# Nanobody substitutions against a streptococcal EutP/PduV protein

The target is a EutP/PduV family GTP-binding protein from Streptococcus: MKKRILVVGPGDSGKREVIQFLEGRREIKLIESIVYGSRTIYVPDSYLRSPGMKKHIIATQQNAYCIVMLLPSDRNYRVYSPNFAQVFRIPSLGVIVHHSEQLENNTTDCLLELRETGVNELIELDLEDYDTYVALLEKIKNLKEGNQ

The starting nanobody, numbered sequentially along its chain, is: EVQLVESGGGLVQPGGSLRLSCAASGVTLSNYMLGWFRQAPGKGREFVATHISINLFRRTNYADSVKGRFTISRDNAGNSVYLQMNSLRAEDTAVYYCLFMGFSSTDPEQNGDYWGQGTQVTVSS

Co-folded model of the target and the binder:
């Protein structure tokens, strides 16, 4: 069984950009269901908004070696409940996602929200800065190797 | 064990200045947040200013109520943080707490939420 990177996040959280980077291709088809790529598992944001649908995210971890939880820094609502990351048996990476030029907003609030979920590690990602995508990939690699 | 020691509080007149210090011991300079929160009587604890160091990002964040008046800084060793408070107002009266949160992949003992004991700041004519 090939293990993948489980990618979750609300609408406009940079899920498409992250999946495009991790898959190494520009063309990806994202629909309102779970989509298995070569390296990633995409989860629609509607699964986060419904308690009944969150169990499907949890079940999907059987096919993943880590979960990447995206949180946009310009959000105006709480995305993840406390302890959300703690229900997974795989390593979790929280990612604060910035549209460039807005890095001063809500970074502390995002950090506190992700911390309350129990993520194993945290990083920031600027959607317009390629070096931050490289740093994301290096963190994912470290989580995979540490999970042996 | 991570320990935080705050100092520098006191009584000051409106328009005055104070400098708070937070010395953190038992920390490793890795991914972290270190900063200041405050609690006024009868109110909840409020974010004031933070220094965040996570991978490629180094950030200073301020609550809107203190922007332009307060400045967070840290020493070159990275284990101490300071809050320079200028143009103090009566509404700045609170107990100020230092917080350290670590995000280390190599030392899980760094990953707790560590609070100082608090230092009182009173702004009164």
């Amino acid at each position: 069984m090939k293990k993948r990177i489980l990618v979750v996040g609300p609408g406009d959280s940079g899920k498409r950009e992250v999946i495009q980077f991790l898959e190494g291709r520009r063309e990806i088809k994202l629909i309102e269901s779970i989509v298995y790529g070569s390296r990633t598992i995409y989860v629609p944001d509607s699964y986060l908004r419904s308690p009944g649908m969150k169990k499907h995210i949890i079940a999907t971890q059987q096919n993943a070696y880590c979960i990447v939880m995206l949180l946009p820094s310009d959000r105006n609502y709480r995305v993840y409940s406390p302890n959300f990351a703690q229900v997974f048996r795989i390593p979790s990476l929280g990612v604060i996602v910035h549209h460039s030029e807005q890095l001063e907003n809500n970074t502390t609030d995002c950090l506190l929200e992700l911390r309350e979920t129990g993520v194993n590690e945290l990083i920031e990602l600027d959607l317009e800065d390629y070096d931050t995508y490289v740093a994301l990939l290096e963190k994912i690699k470290n989580l995979k190797e540490g999970n042996q | 064990e991570v320990q935080l020691v705050e100092s520098g509080g006191g009584l000051v007149q409106p328009g005055g200045s104070l400098r708070l210090s937070c010395a953190a011991s038992g920390v490793t300079l890795s991914n972290y947040m270190l900063g200041w929160f405050r609690q006024a009587p009868g109110k909840g604890r409020e974010f004031v200013a933070t220094h965040i160091s996570i991978n490629l990002f180094r950030r200073t964040n301020y609550a809107d109520s203190v922007k332009g008046r307060f400045t967070i800084s840290r020493d070159n060793a990275g284990n101490s943080v300071y809050l320079q408070m200028n143009s103090l107002r009566a509404e700045d009266t609170a107990v100020y707490y230092c917080l350290f949160m670590g995000f280390s992949s190599t030392d899980p003992e760094q990953n707790g939420d560590y609070w100082g004991q608090g230092t009182q700041v009173t702004v009164s004519s």

Every structure and binding effect described here is computed rather than measured.

## CDR2 and CDR3 along the target's helices and strand

With Arg59→Ser/Phe103→Leu on the binder, predicted binding is about level with the starting design. In CDR2, Arg59 lies against target Thr107 and forms a salt bridge with Glu124, whereas serine only grazes Thr107. In CDR3, Phe103 covers target Leu111, Arg115 and Leu122, and the smaller leucine keeps only Leu111. Binder Phe57 picks up target His98 and Asp126, which may offset the losses. The starting design stays.

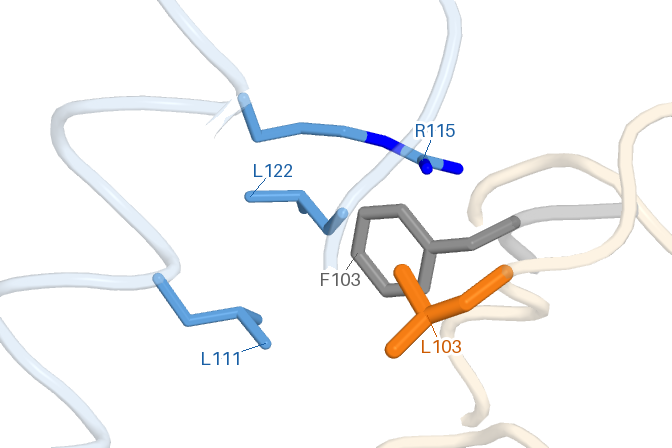
Phe103→Leu beside target Leu111, Arg115 and Leu122, with the old side chain gray, the new one orange and target residues blue. These views use one predicted model apiece and draw its polar contacts as dashes; the discussion ignores those that don't recur across predictions.

Modelling Met101→Leu/Pro108→Gly suggests poorer binding. Met101 in CDR3 rests on Leu112 and Arg115 of a target helix, while Pro108 has no lasting contact. The mutant cannot be placed on the target with confidence. A branched leucine might fit less well than methionine, or glycine might loosen the loop, but the pair does not separate these possibilities.

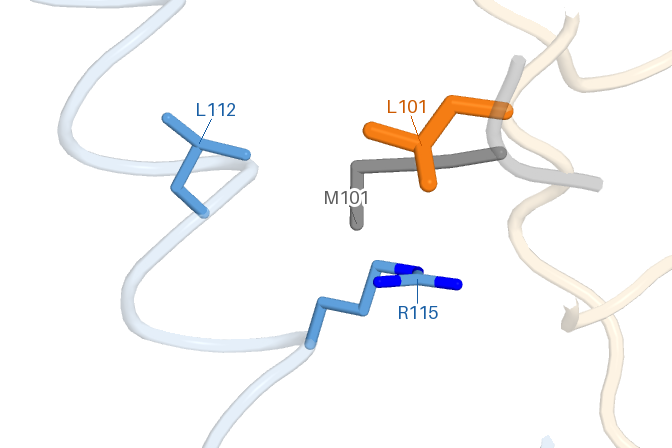
Met101→Leu with target Leu112 and Arg115.

For Ser105→Leu, the computed binding is much weaker. This CDR3 serine sits against Glu121 on a target strand, and with leucine there is no reliable bound structure. A larger, nonpolar side chain may be awkward beside the carboxylate, at least with the rest of the binder as it stands.

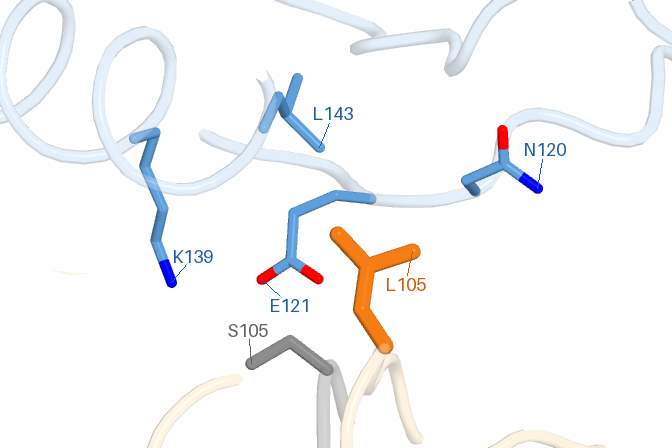
Ser105→Leu among target Asn120, Glu121, Lys139 and Leu143.

All told, the Leu56→Lys/Ser105→Asn mutant is predicted to bind more weakly. Lysine trades the packing of CDR2 Leu56 on target Asp131 and Thr132 for salt bridges to Asp129 and Asp131, and Asn105 hydrogen-bonds to target Glu121. However, binder Gly112 loses its backbone hydrogen bond to target Arg115. Exposed polar pairs must compete with water, so the new ones may not repay what is lost.

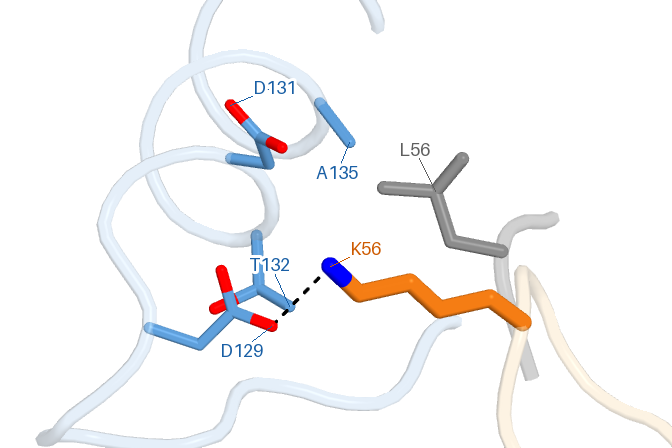
Leu56→Lys near target Asp129, Asp131, Thr132 and Ala135.

When Ile54→Leu is introduced, the modelled complex is tighter. Isoleucine at this CDR2 position touches target Leu122 and Ile123, whereas leucine touches Leu122 and Glu124. Moving the branch one carbon away from the backbone probably lets the side chain settle better along the strand. This mutant becomes the best design so far.

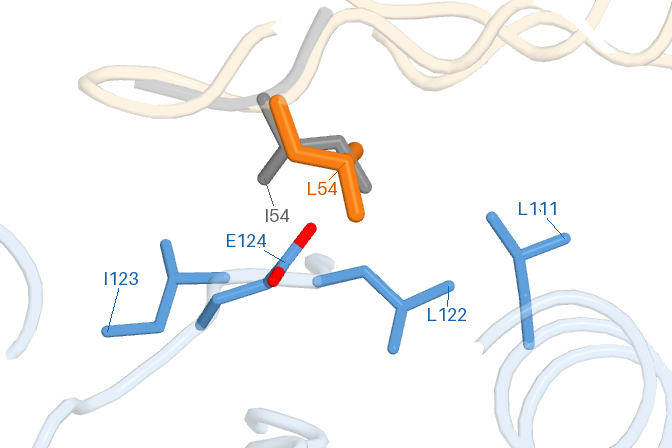
Ile54→Leu with target Leu111, Leu122, Ile123 and Glu124.

With Leu29→Phe/Leu54→Ile on the binder, predicted binding falls below the best design so far. Position 29, in CDR1, makes no steady contact as either residue. The restored isoleucine adds target Leu111 and Ile123 to the contacts leucine makes, so touching more residues does not guarantee a better fit. The result agrees with a preference for Leu54, though Phe29 may contribute.

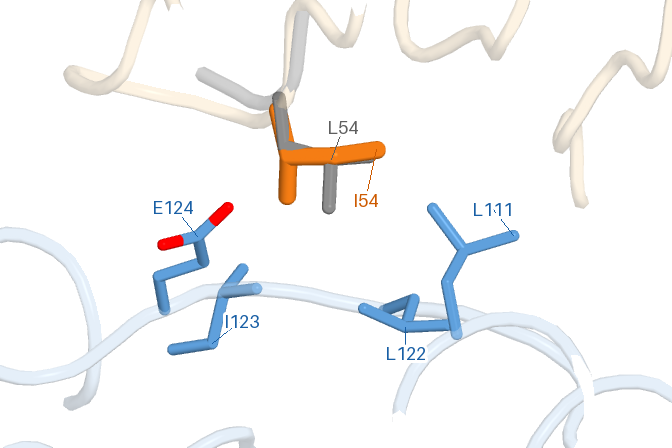
Leu54→Ile with target Leu111, Leu122, Ile123 and Glu124.

## Target Glu121, Thr108 and their binder partners

Modelling Ser105→Leu again, now alongside Leu54, suggests much poorer binding. In this background the binder's serine both touches and hydrogen-bonds to target Glu121. Leucine has no hydroxyl to offer, and the bound arrangement again becomes uncertain, although that missing bond need not be the whole explanation.

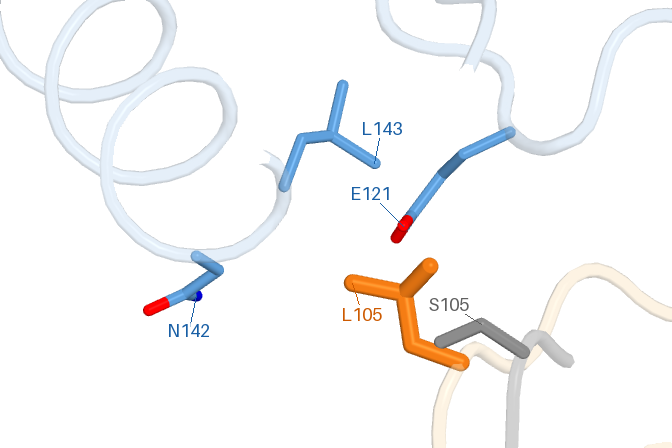
Ser105→Leu near target Glu121, Asn142 and Leu143.

For Thr50→His/Ser105→Leu, the computed binding is far weaker. The substitutions remove two hydroxyls that hydrogen-bond to the target, one from CDR2 Thr50 to Thr108 and one from Ser105 to Glu121. No dependable complex emerges. Since Leu105 alone already does this, the mutant says little about histidine.

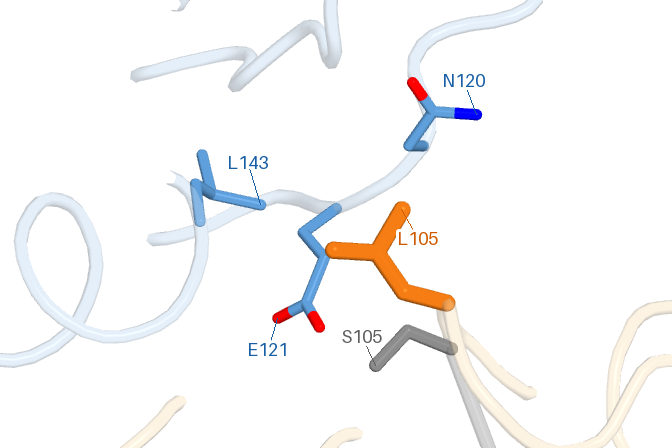
Ser105→Leu with target Asn120, Glu121 and Leu143.

## The target helices around Thr108, Arg115 and Thr132

Overall, the Leu56→Phe/Asp113→His mutant is expected to bind much more weakly. It puts a bulky ring where binder Leu56 meets target Asp131 and Thr132, and removes the CDR3 carboxylate that pairs with target Arg115. Its position on the target is unresolved, and either crowding or the lost charge could be responsible.

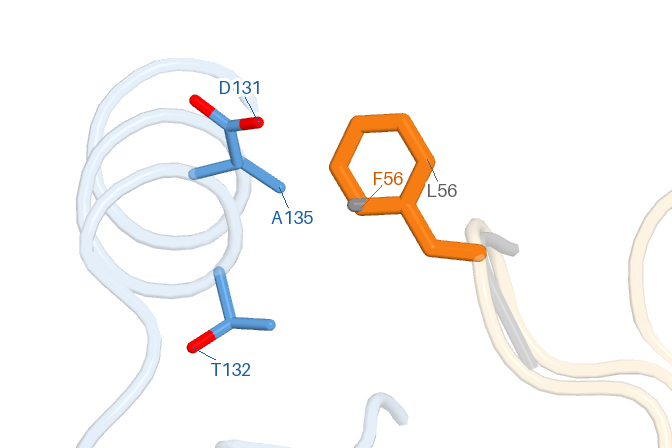
Leu56→Phe beside target Asp131, Thr132 and Ala135.

When Leu56→Val/Gly112→Asn is introduced, the predicted complex is much weaker. Valine shortens the side chain lying on target Asp131 and Thr132, while asparagine alters the CDR3 residue whose backbone bonds to target Arg115. With no trustworthy structure of the complex, the loss cannot be assigned to either.

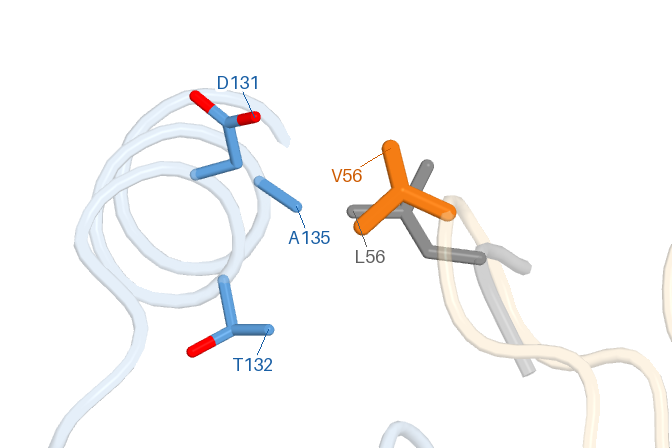
Leu56→Val beside target Asp131, Thr132 and Ala135.

With Thr50→His alone on the binder, predicted binding drops sharply. The threonine hydrogen-bonds to target Thr108, and the histidine mutant finds no convincing way to dock. Histidine can form hydrogen bonds too, but its ring is probably too large for a spot suited to a short hydroxyl side chain.

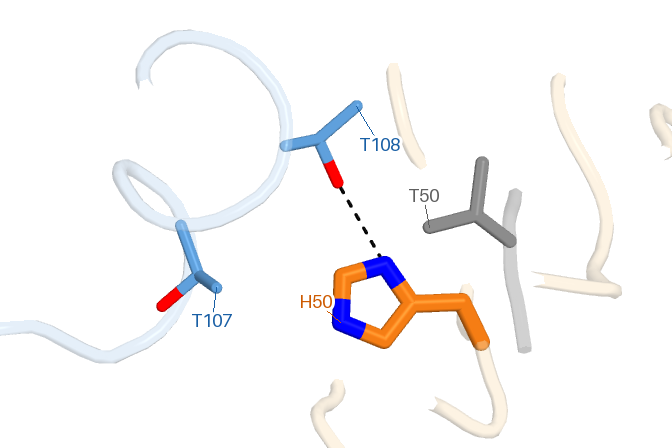
Thr50→His facing target Thr107 and Thr108.

Modelling Leu56→Ile suggests poorer binding. Where leucine lies on target Asp131 and Thr132, isoleucine only brushes Thr132. Binder Arg59 also loses a hydrogen bond to the backbone of target Leu103, and framework Asn61 leaves target Asn106, although binder Ile52 gains Thr107. The two side chains are isomers, so shape seems to matter here beyond hydrophobicity.

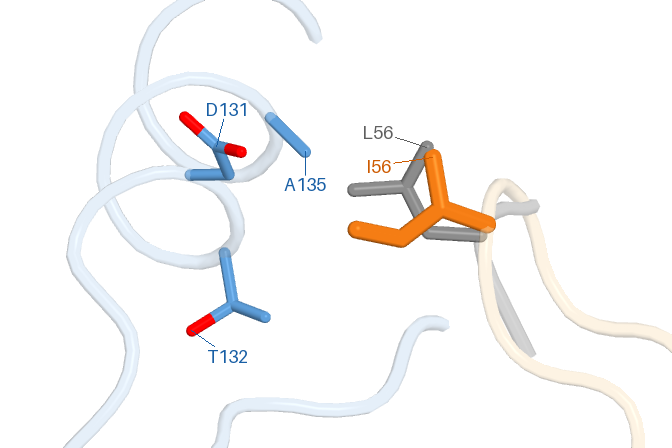
Leu56→Ile with target Asp131, Thr132 and Ala135.

For Leu56→Met/Asp113→Gln, the computed binding is weaker. Methionine preserves the contacts with target Asp131 and Thr132, but neutral glutamine hardly reaches Arg115, and the salt bridge is gone. Binder Arg59 also lets go of target Leu103 and Thr107, and Asn61 of Asn106. The missing charge is a plausible cause, though methionine is not cleared.

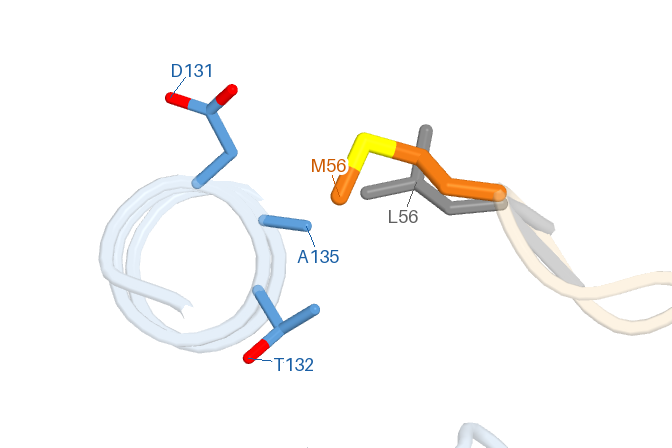
Leu56→Met with target Asp131, Thr132 and Ala135.

On balance, the Gly112→Pro mutant is predicted to bind more weakly. The glycine's backbone hydrogen bond to target Arg115 gives way to a glancing contact. Neighbouring binder Asn111 makes a backbone bond to that arginine instead, while Asn61 loses target Asn106. Proline's ring probably restricts a stretch of CDR3 that must present its backbone precisely.

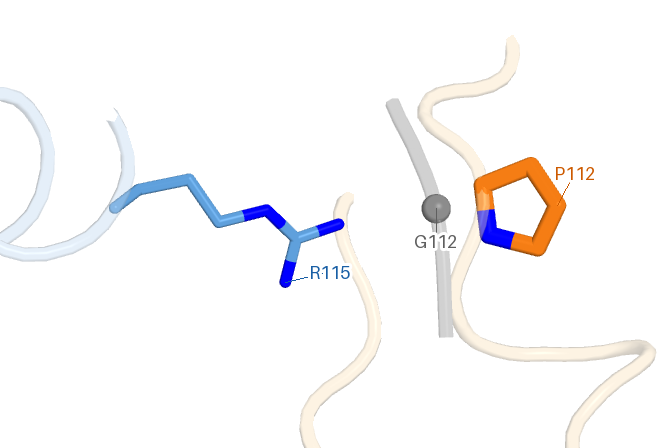
Gly112→Pro next to target Arg115.

## The three CDRs around the target's Glu121–Glu124 strand

When Leu29→Ser/Ser105→Leu is introduced, the modelled complex is tighter. Leu105 gives up the serine's bond to target Glu121 and packs against Leu143, a natural hydrophobic partner. Asn31 in CDR1 now hydrogen-bonds to Glu121, and binder Asn111 adds a backbone bond to target Arg115.

Leu105 alone fares very badly in this same background, so Ser29 makes the difference, despite having no steady target contact. Perhaps it lets CDR1 shift so that Asn31 can serve the glutamate, but that is an inference, and Ser29 is not tested alone. Both substitutions are carried forward in the new best design so far.

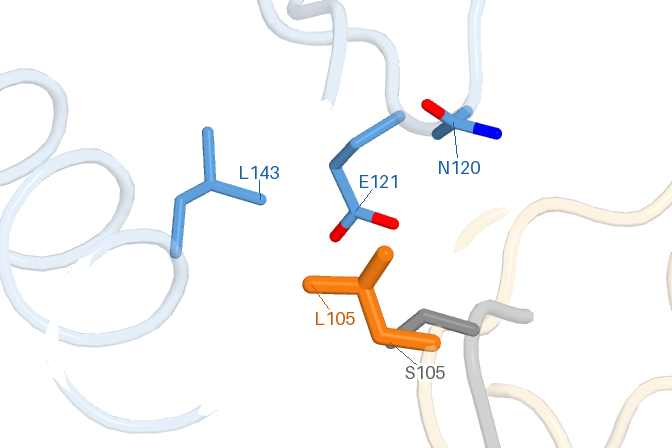
Ser105→Leu among target Asn120, Glu121 and Leu143.

With Phe57→Ile/Arg59→Lys on the binder, predicted binding goes down. Lysine retains the arginine's salt bridge to target Glu124 and its bond to the Leu103 backbone, but loses Thr107. Isoleucine keeps none of the ring's contacts with target Leu103, Glu124 and Thr132, and neighbouring Leu56 comes off Asp131 and Thr132. The lost CDR2 packing looks the likelier cause, though the substitutions are not separated.

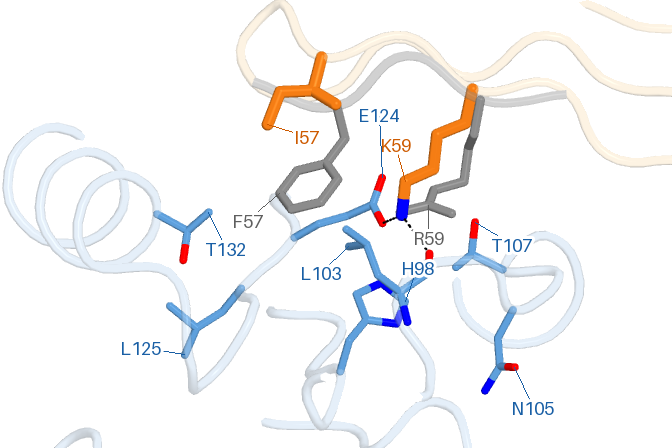
Phe57→Ile/Arg59→Lys with target His98, Leu103, Thr107, Glu124 and Thr132.

Modelling Asn31→Val/Leu54→Thr suggests far poorer binding. Valine cannot make the hydrogen bond from Asn31 to target Glu121, and threonine is shorter and more polar than the leucine resting on target Leu122 and Glu124. The prediction settles on no clear complex. Both substitutions disturb contacts with the same strand, and either could account for it.

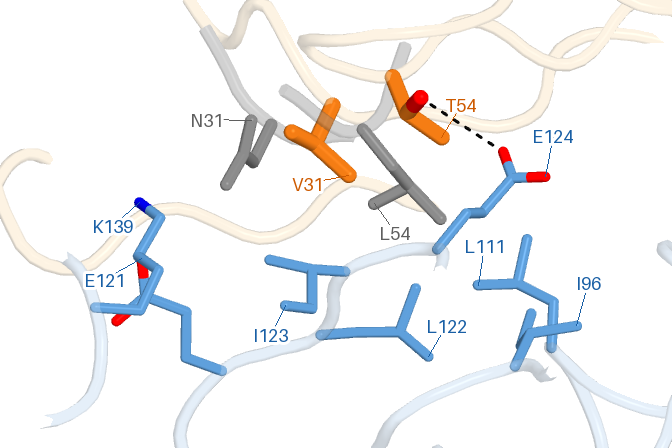
Asn31→Val/Leu54→Thr near target Glu121, Leu122, Ile123 and Glu124.

For Asn55→Ser/Gly112→Arg, the computed binding is tighter. Ser55 in CDR2 stays against target Ile123 but gives up the asparagine's hydrogen bond to Lys139. Arg112 keeps the backbone bond to target Arg115, so this position need not be glycine. Elsewhere, binder Asn31 switches from Glu121 to the backbone of target Leu122, while Phe103 gains target Val119 and Leu105 gains Asn120. Neither new side chain adds a contact itself, so the benefit may come from a small resettling of the loops. Both substitutions are kept.

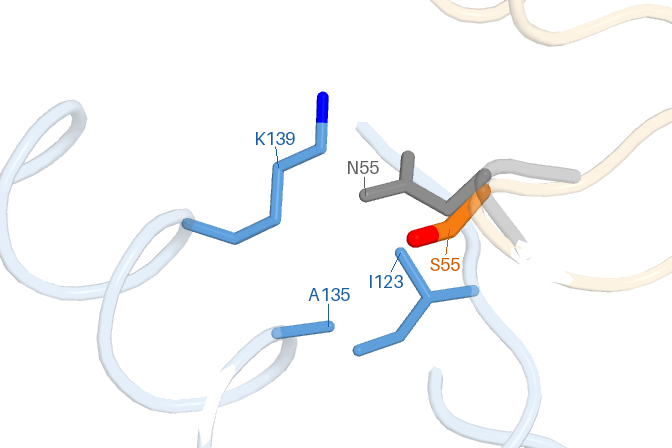
Asn55→Ser with target Ile123, Ala135 and Lys139.

## What the target asks of a binder

The best design overall carries Leu29→Ser/Ile54→Leu/Asn55→Ser/Ser105→Leu/Gly112→Arg. It is predicted to bind far better than the starting design, and its interface is modelled with confidence.

Its sequence is: EVQLVESGGGLVQPGGSLRLSCAASGVTSSNYMLGWFRQAPGKGREFVATHISLSLFRRTNYADSVKGRFTISRDNAGNSVYLQMNSLRAEDTAVYYCLFMGFSLTDPEQNRDYWGQGTQVTVSS

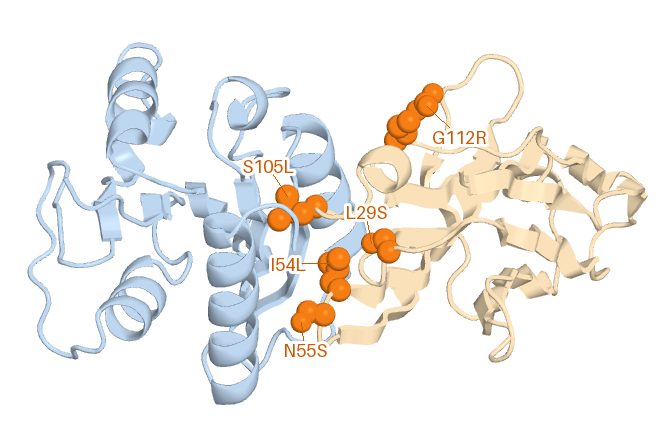
The whole final complex, with the target pale blue, the binder pale orange and side chains that differ from the start as orange spheres.

The predictions favor a binder that covers target Leu111 and Leu112 with hydrophobic side chains, here Met33, Phe37, Ile52, Met101 and Phe103, and meets the polar residues on either side. Target Thr108 appears to want a small hydrogen-bonding partner such as Thr50, supported by framework Asn61. Target Arg115 is held by the backbone of binder residues 102, 111 and 112 and by the negative charge of Asp113. Histidine at 50 and proline at 112 are each unfavorable alone, and both mutants lacking Asp113 fare worse, though each carries a second substitution.

Along the target's strand and the helix bearing Thr132, the models favor leucine over isoleucine at binder positions 54 and 56, and no mutant replacing Leu56 improves. An aromatic ring at 57 seems useful against target Glu124 and Thr132. Arg59 supplies a salt bridge to Glu124, although one double mutant loses it at no net predicted cost.

Near target Glu121 and Leu143, the preference depends on context. The predictions favor Leu105 when it comes with Ser29, with polar Asn31 bonding to the strand, and strongly disfavor it while position 29 remains leucine. Those two substitutions are best carried together.